Student: What is the target, and where does the binder sit?

Tutor: It is a YokE-like PH domain-containing protein from Chloroflexota. The site spans a strand surface around its arginine and phenylalanine side chains, a neighboring hydrophobic patch and several flexible-looking loops. All structures and binding effects here are computed, and none has been checked by experiment.

Student: The target sequence is: MGDYNRSTKEISFEQITPDVMQSINQYIEKYNLGDILKDVSQCIISTSEKIKKGLFGGAGPKLLVQTAILTNRWLILADRVDQNAIYIRTMQLSDITVEDYEKSSFYKMIPDTGLNISGMVTDASENGTFFLPLGKDAAGDKFKEAVIRLVQEAKK

The starting minibinder, 86 residues long, is: QKKKKEEFKKALKKFLEKLAKENKFKKKFSDLTKKIIEILEKFGDVADAAKKVMQFLHKNFPGVYISESLFKELTKILRKYIKVKK

For the first step, what does E68K do to the binder?

Tutor: It ranks about the same, so the baseline, our best design so far, stays. At the start of the binder's fourth helix, lysine removes a like-charge pairing with target E126 but loses side-chain contact with target N127. The backbone hydrogen bond to N127 survives, which may be what matters here.

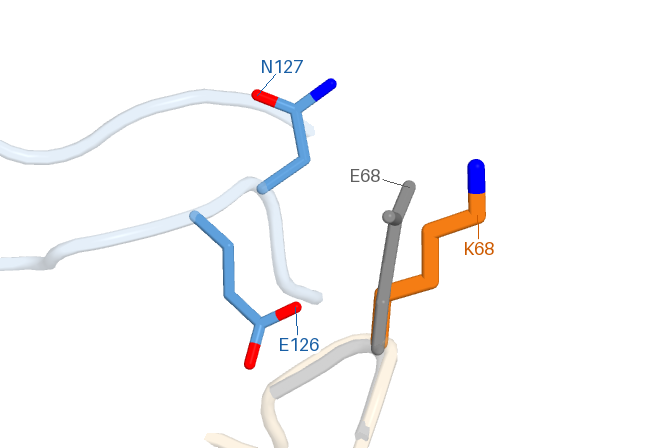
Binder E68K near target E126 and N127, with the old side chain gray, the new one orange and target residues blue. Only one of the repeated predictions is pictured each time, with dashes for its possible hydrogen bonds; the text follows the consensus of the predictions, so the two can differ.

Student: What about N23L, in the first helix?

Tutor: It ranks worse and is dropped. Binder N23 hydrogen-bonds to target R89, which a leucine side chain cannot do. That loss may contribute, but the variant's placement is too uncertain to say what leucine touches.

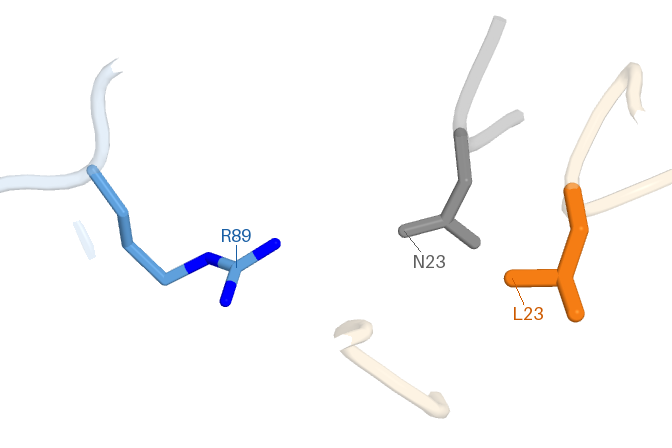
Binder N23L beside target R89.

Student: And F43Y, F56I and H58Y together?

Tutor: Predicted binding is essentially unchanged, and the baseline stands. Binder loop position 43 has no consistent contact either way. In the third helix, I56 still rests against the target's own F56. Binder Y58 gives up histidine's hydrogen bond to target T129 and contact with F130, keeps F131 and reaches F106, possibly an even trade.

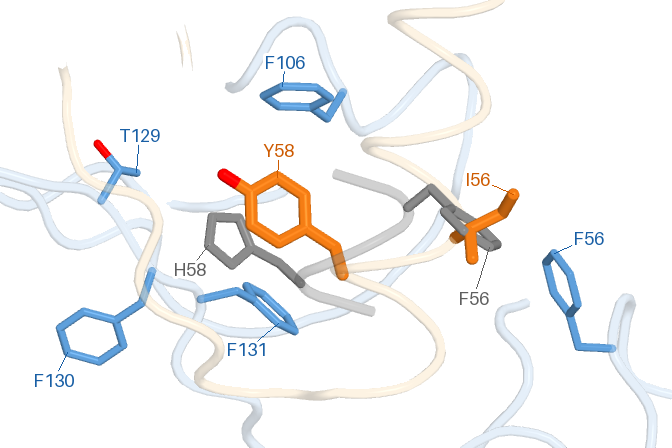
Binder H58Y and F56I with target F56, F106, T129, F130 and F131.

Student: Next, Q55F, N60D and E68Q?

Tutor: The rank holds level, so none is kept. In the third helix, binder F55 adds target I110 to its contact with F106, while D60 brings a negative charge near target D3. Binder Q68 sheds the like-charge pairing with target E126. Gains and costs may cancel.

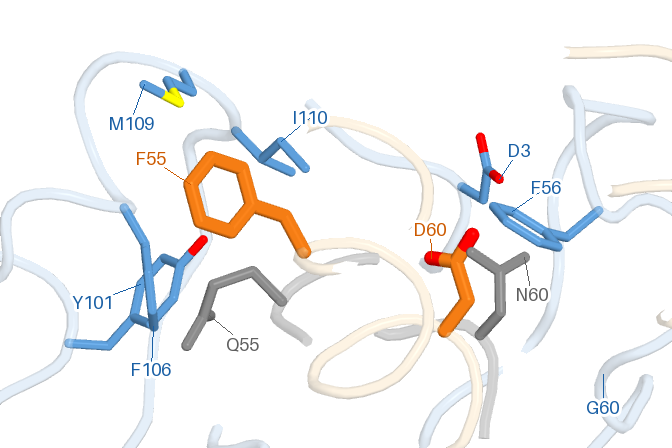
Binder N60D and Q55F with target residues including D3, F56, F106 and I110.

Student: How do K35Y, Y65S and S67N fare?

Tutor: They make a poorer predicted binder and are discarded. Originally, binder K35, in the second helix, hydrogen-bonds to the backbone of target F56. In the loop after the third helix, Y65 lies against target R89, V121 and F130, and S67 touches target E126. The variant cannot be placed reliably, so no single change can be blamed.

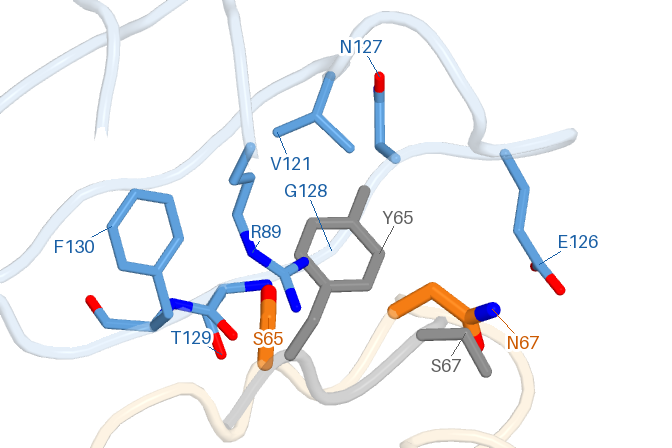
Binder Y65S and S67N, laid onto the earlier design's pose, near target residues including R89, V121, E126 and F130.

Student: What happens with K59V?

Tutor: It is predicted to bind far more tightly and becomes the baseline. Lysine, late in the third helix, touches just target I110. Valine nestles among target Y101, I110, D112 and F131, and its backbone hydrogen-bonds to target R6. A compact nonpolar side chain probably suits this largely hydrophobic pocket better than a long charged one. Binder N23 loses its bond to target R89, so that bond is evidently dispensable here.

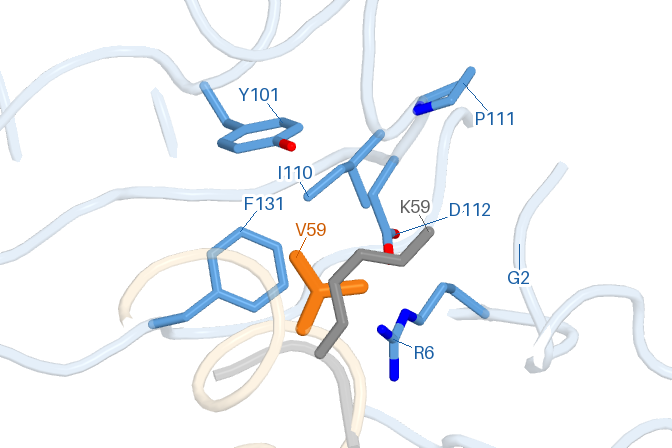
Binder K59V among target residues including R6, Y101, I110, D112 and F131.

Student: And N60K, next door?

Tutor: This is predicted to weaken binding, so it is left out. Binder K60 keeps the backbone hydrogen bond to target Y4 and forms a salt bridge with target D3, but also approaches the positive target K50. Binder K24 loses its backbone bond to target Y87. In this setting, those costs may outweigh the salt bridge.

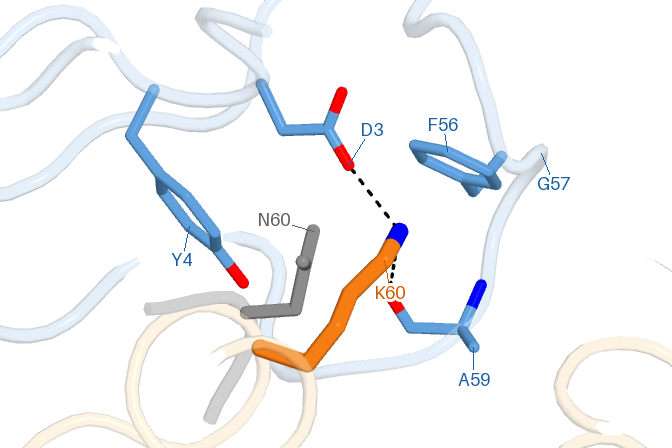
Binder N60K near target D3, Y4, F56, G57 and A59.

Student: What of Q55E, S67N and E68K?

Tutor: The variant ranks far worse, and we keep the baseline. Binder Q55 now lies against target Y101 and F106 and hydrogen-bonds to target N116; glutamate retains only F106. Binder N67 and K68 both touch target E126. I suspect the charge at 55, since glutamate lacks glutamine's hydrogen-bond donor and is costly to bury, but this step does not isolate it.

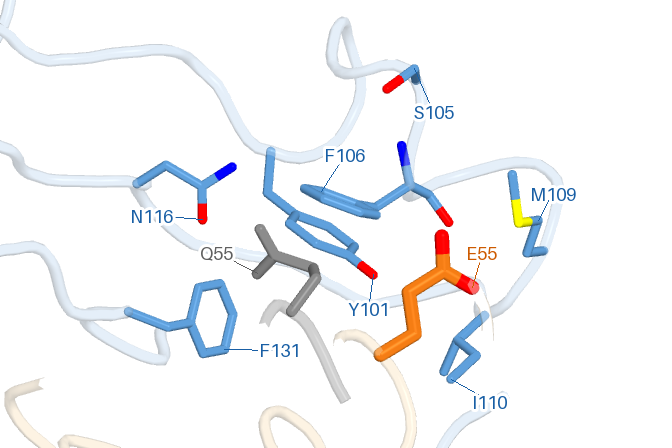
Binder Q55E with target residues including Y101, F106, I110 and N116.

Student: Then K52H with Y65T?

Tutor: There is no clear shift in rank, and neither is carried forward. In the third helix, binder H52 keeps target F106 but loses M109. Binder T65 exchanges tyrosine's hydrogen bonds to the backbone of target G119, E126 and G128 for one to target R89, while still touching G128.

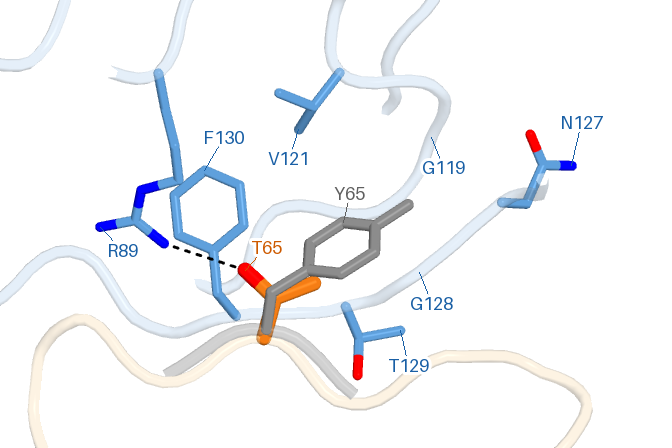
Binder Y65T with target residues including R89, G119, V121 and G128.

Student: How about K52H, H58N and G63H?

Tutor: Together they are predicted to stabilize the complex, and all join the baseline. Binder H52 touches target F106 and M109, as lysine did. The smaller N58 keeps the hydrogen bond to target T129 and contact with F130, but leaves F131. In the binder's loop, glycine's backbone bond to target R89 gives way to a histidine ring against target P61, D79 and V81. That added surface may help, though the credit belongs to the set.

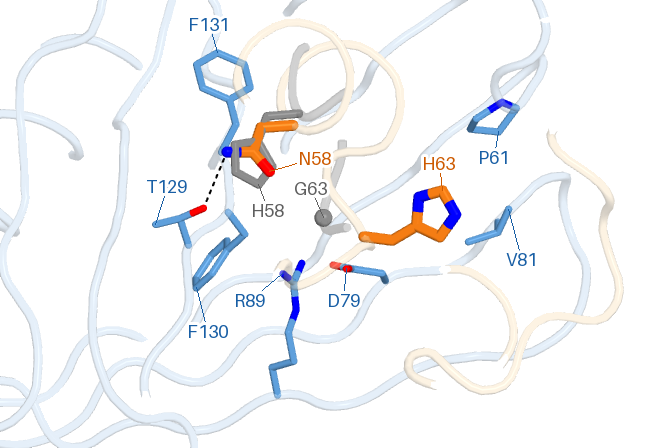
Binder G63H and H58N with target residues including P61, D79, V81, T129 and F130.

Student: What do F56L, V59A and S69G do?

Tutor: Predicted binding is much weaker, so they are rejected. Binder L56 gains contact with target F56 and I110. Binder A59, however, keeps only its backbone bond to target R6, losing Y101, I110, D112 and F131. In the fourth helix, G69 loses serine's side-chain bond to target E126. Emptying the pocket at 59 is a likely cause, although the other changes may contribute.

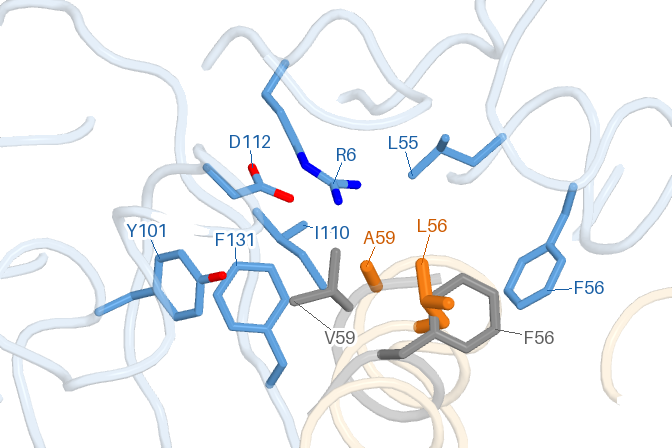
Binder V59A and F56L with target residues including R6, F56, Y101, I110 and F131.

Student: And F25A, in the loop after the first helix?

Tutor: It ranks much as before, leaving the baseline in place. Binder F25 leans on target Y87, whereas alanine finds no lasting partner. That aromatic contact seems to add little.

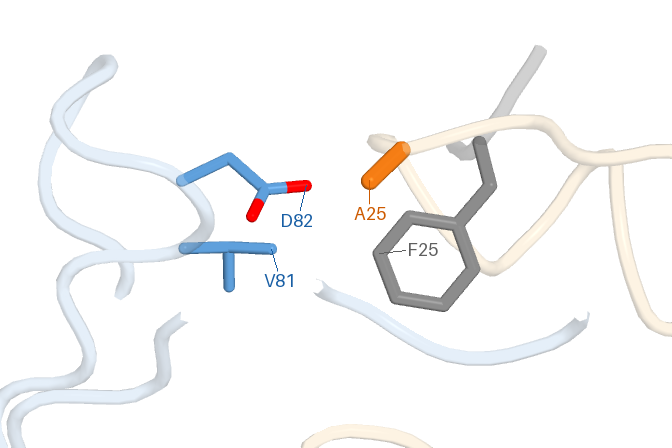
Binder F25A near target V81 and D82, with the old binder laid onto the new pose.

Student: What about Y65T alone?

Tutor: It ranks better and enters the baseline. Binder T65 again gives up tyrosine's bonds to the target backbone, along with contacts to V121, A124 and N127, while bonding to target R89 and touching G128. A short hydroxyl side chain may suit R89 now that binder position 63 no longer bonds to it. That is an inference: the same exchange brought no gain alongside K52H on the earlier baseline.

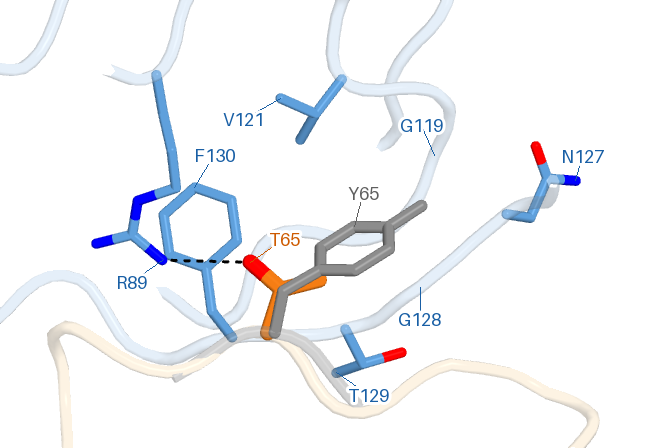
Binder Y65T near target residues including R89, V121, N127 and G128.

Student: Next, K24Q and N60H?

Tutor: Predicted binding holds steady, and neither is adopted. In its loop, binder Q24 adds a hydrogen bond to the existing contact with target Y87. Binder N60 only grazes the target in this baseline, while H60 bonds to target D3 and touches F56. The contacts don't explain why these additions bring no gain.

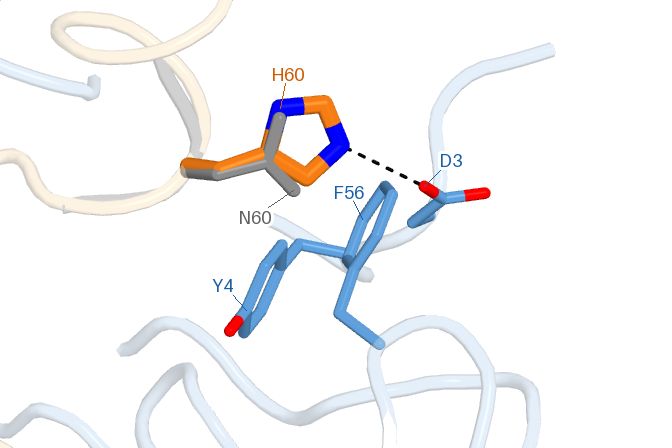
Binder N60H with target D3, Y4 and F56.

Student: And D31N with N60S?

Tutor: These rank on a par with the baseline, which stays. Binder loop residue D31 skims target G57 and G58, and asparagine can donate a hydrogen bond to the G57 backbone. Binder S60, like asparagine, only brushes the target. A bond to an exposed loop may gain little over bonding to water.

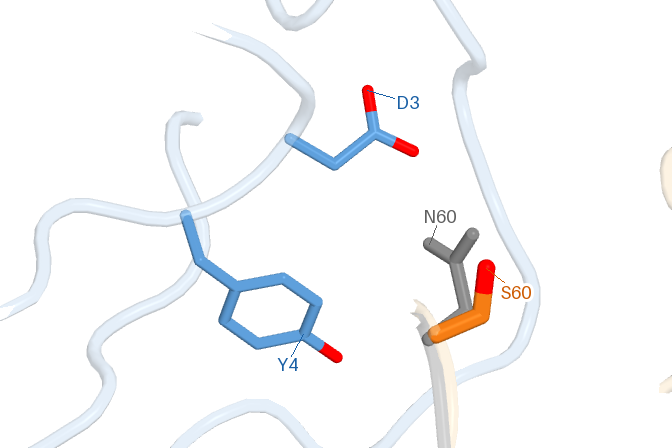
Binder N60S near target D3 and Y4.

Student: What comes of N60K with F61Y?

Tutor: The pair is predicted to strengthen binding and is kept. Binder K60 forms a salt bridge with target D3 and touches A59, this time without approaching target K50. In the following loop, binder Y61 keeps the ring's contact with target A59 and G60 and adds a hydrogen bond to the G60 backbone. Binder K24 also pairs with target D123, though E22 nears the like-charged target E126. N60K alone ranked worse on an earlier baseline, so the gain could reflect tyrosine, the altered surroundings or both.

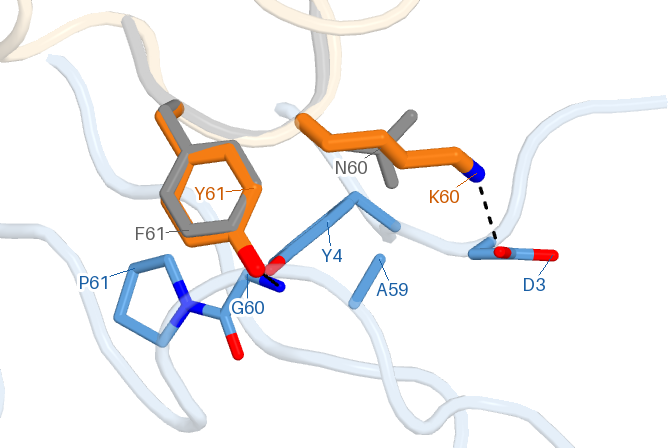
Binder N60K and F61Y with target D3, Y4, A59, G60 and P61.

Student: Which design is best overall?

Tutor: This last one, carrying K52H, H58N, K59V, N60K, F61Y, G63H and Y65T. It ranks far better than the start, and its interface is predicted with confidence.

Its sequence is: QKKKKEEFKKALKKFLEKLAKENKFKKKFSDLTKKIIEILEKFGDVADAAKHVMQFLNVKYPHVTISESLFKELTKILRKYIKVKK

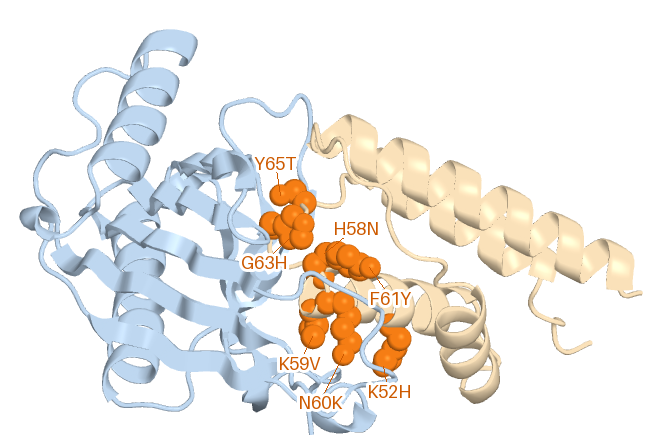
The whole final complex, with the target pale blue, the binder pale orange and side chains that differ from the start as orange spheres.

Student: So what does this target want from a binder?

Tutor: The predictions favor an interface carried by the binder's third helix and the following loop. The clearest preference is a compact, branched hydrophobic side chain at binder 59, filling the pocket of target Y101, I110 and F131. Beside it, they favor a neutral residue at 55, with glutamine both touching that patch and bonding to target N116.

Along the loop, the favored design has tyrosine at 61 against target A59 and G60, histidine at 63 against target P61, D79 and V81, and threonine at 65 bonding to target R89. Of these, only threonine shows a gain alone, and it seems to depend on context. Binder 66 and 68 hold target T129 and N127 through backbone hydrogen bonds, and serine at 69 bonds to target E126.

The predictions caution against lysine at 59 and, from the starting design, leucine at 23. Alanine at 59 and glutamate at 55 are also suspect, though each appears only with other changes. Finally, avoid counting on an added salt bridge or hydrogen bond: at binder 60, such a bond to target D3 accompanies worse, unchanged and better ranks.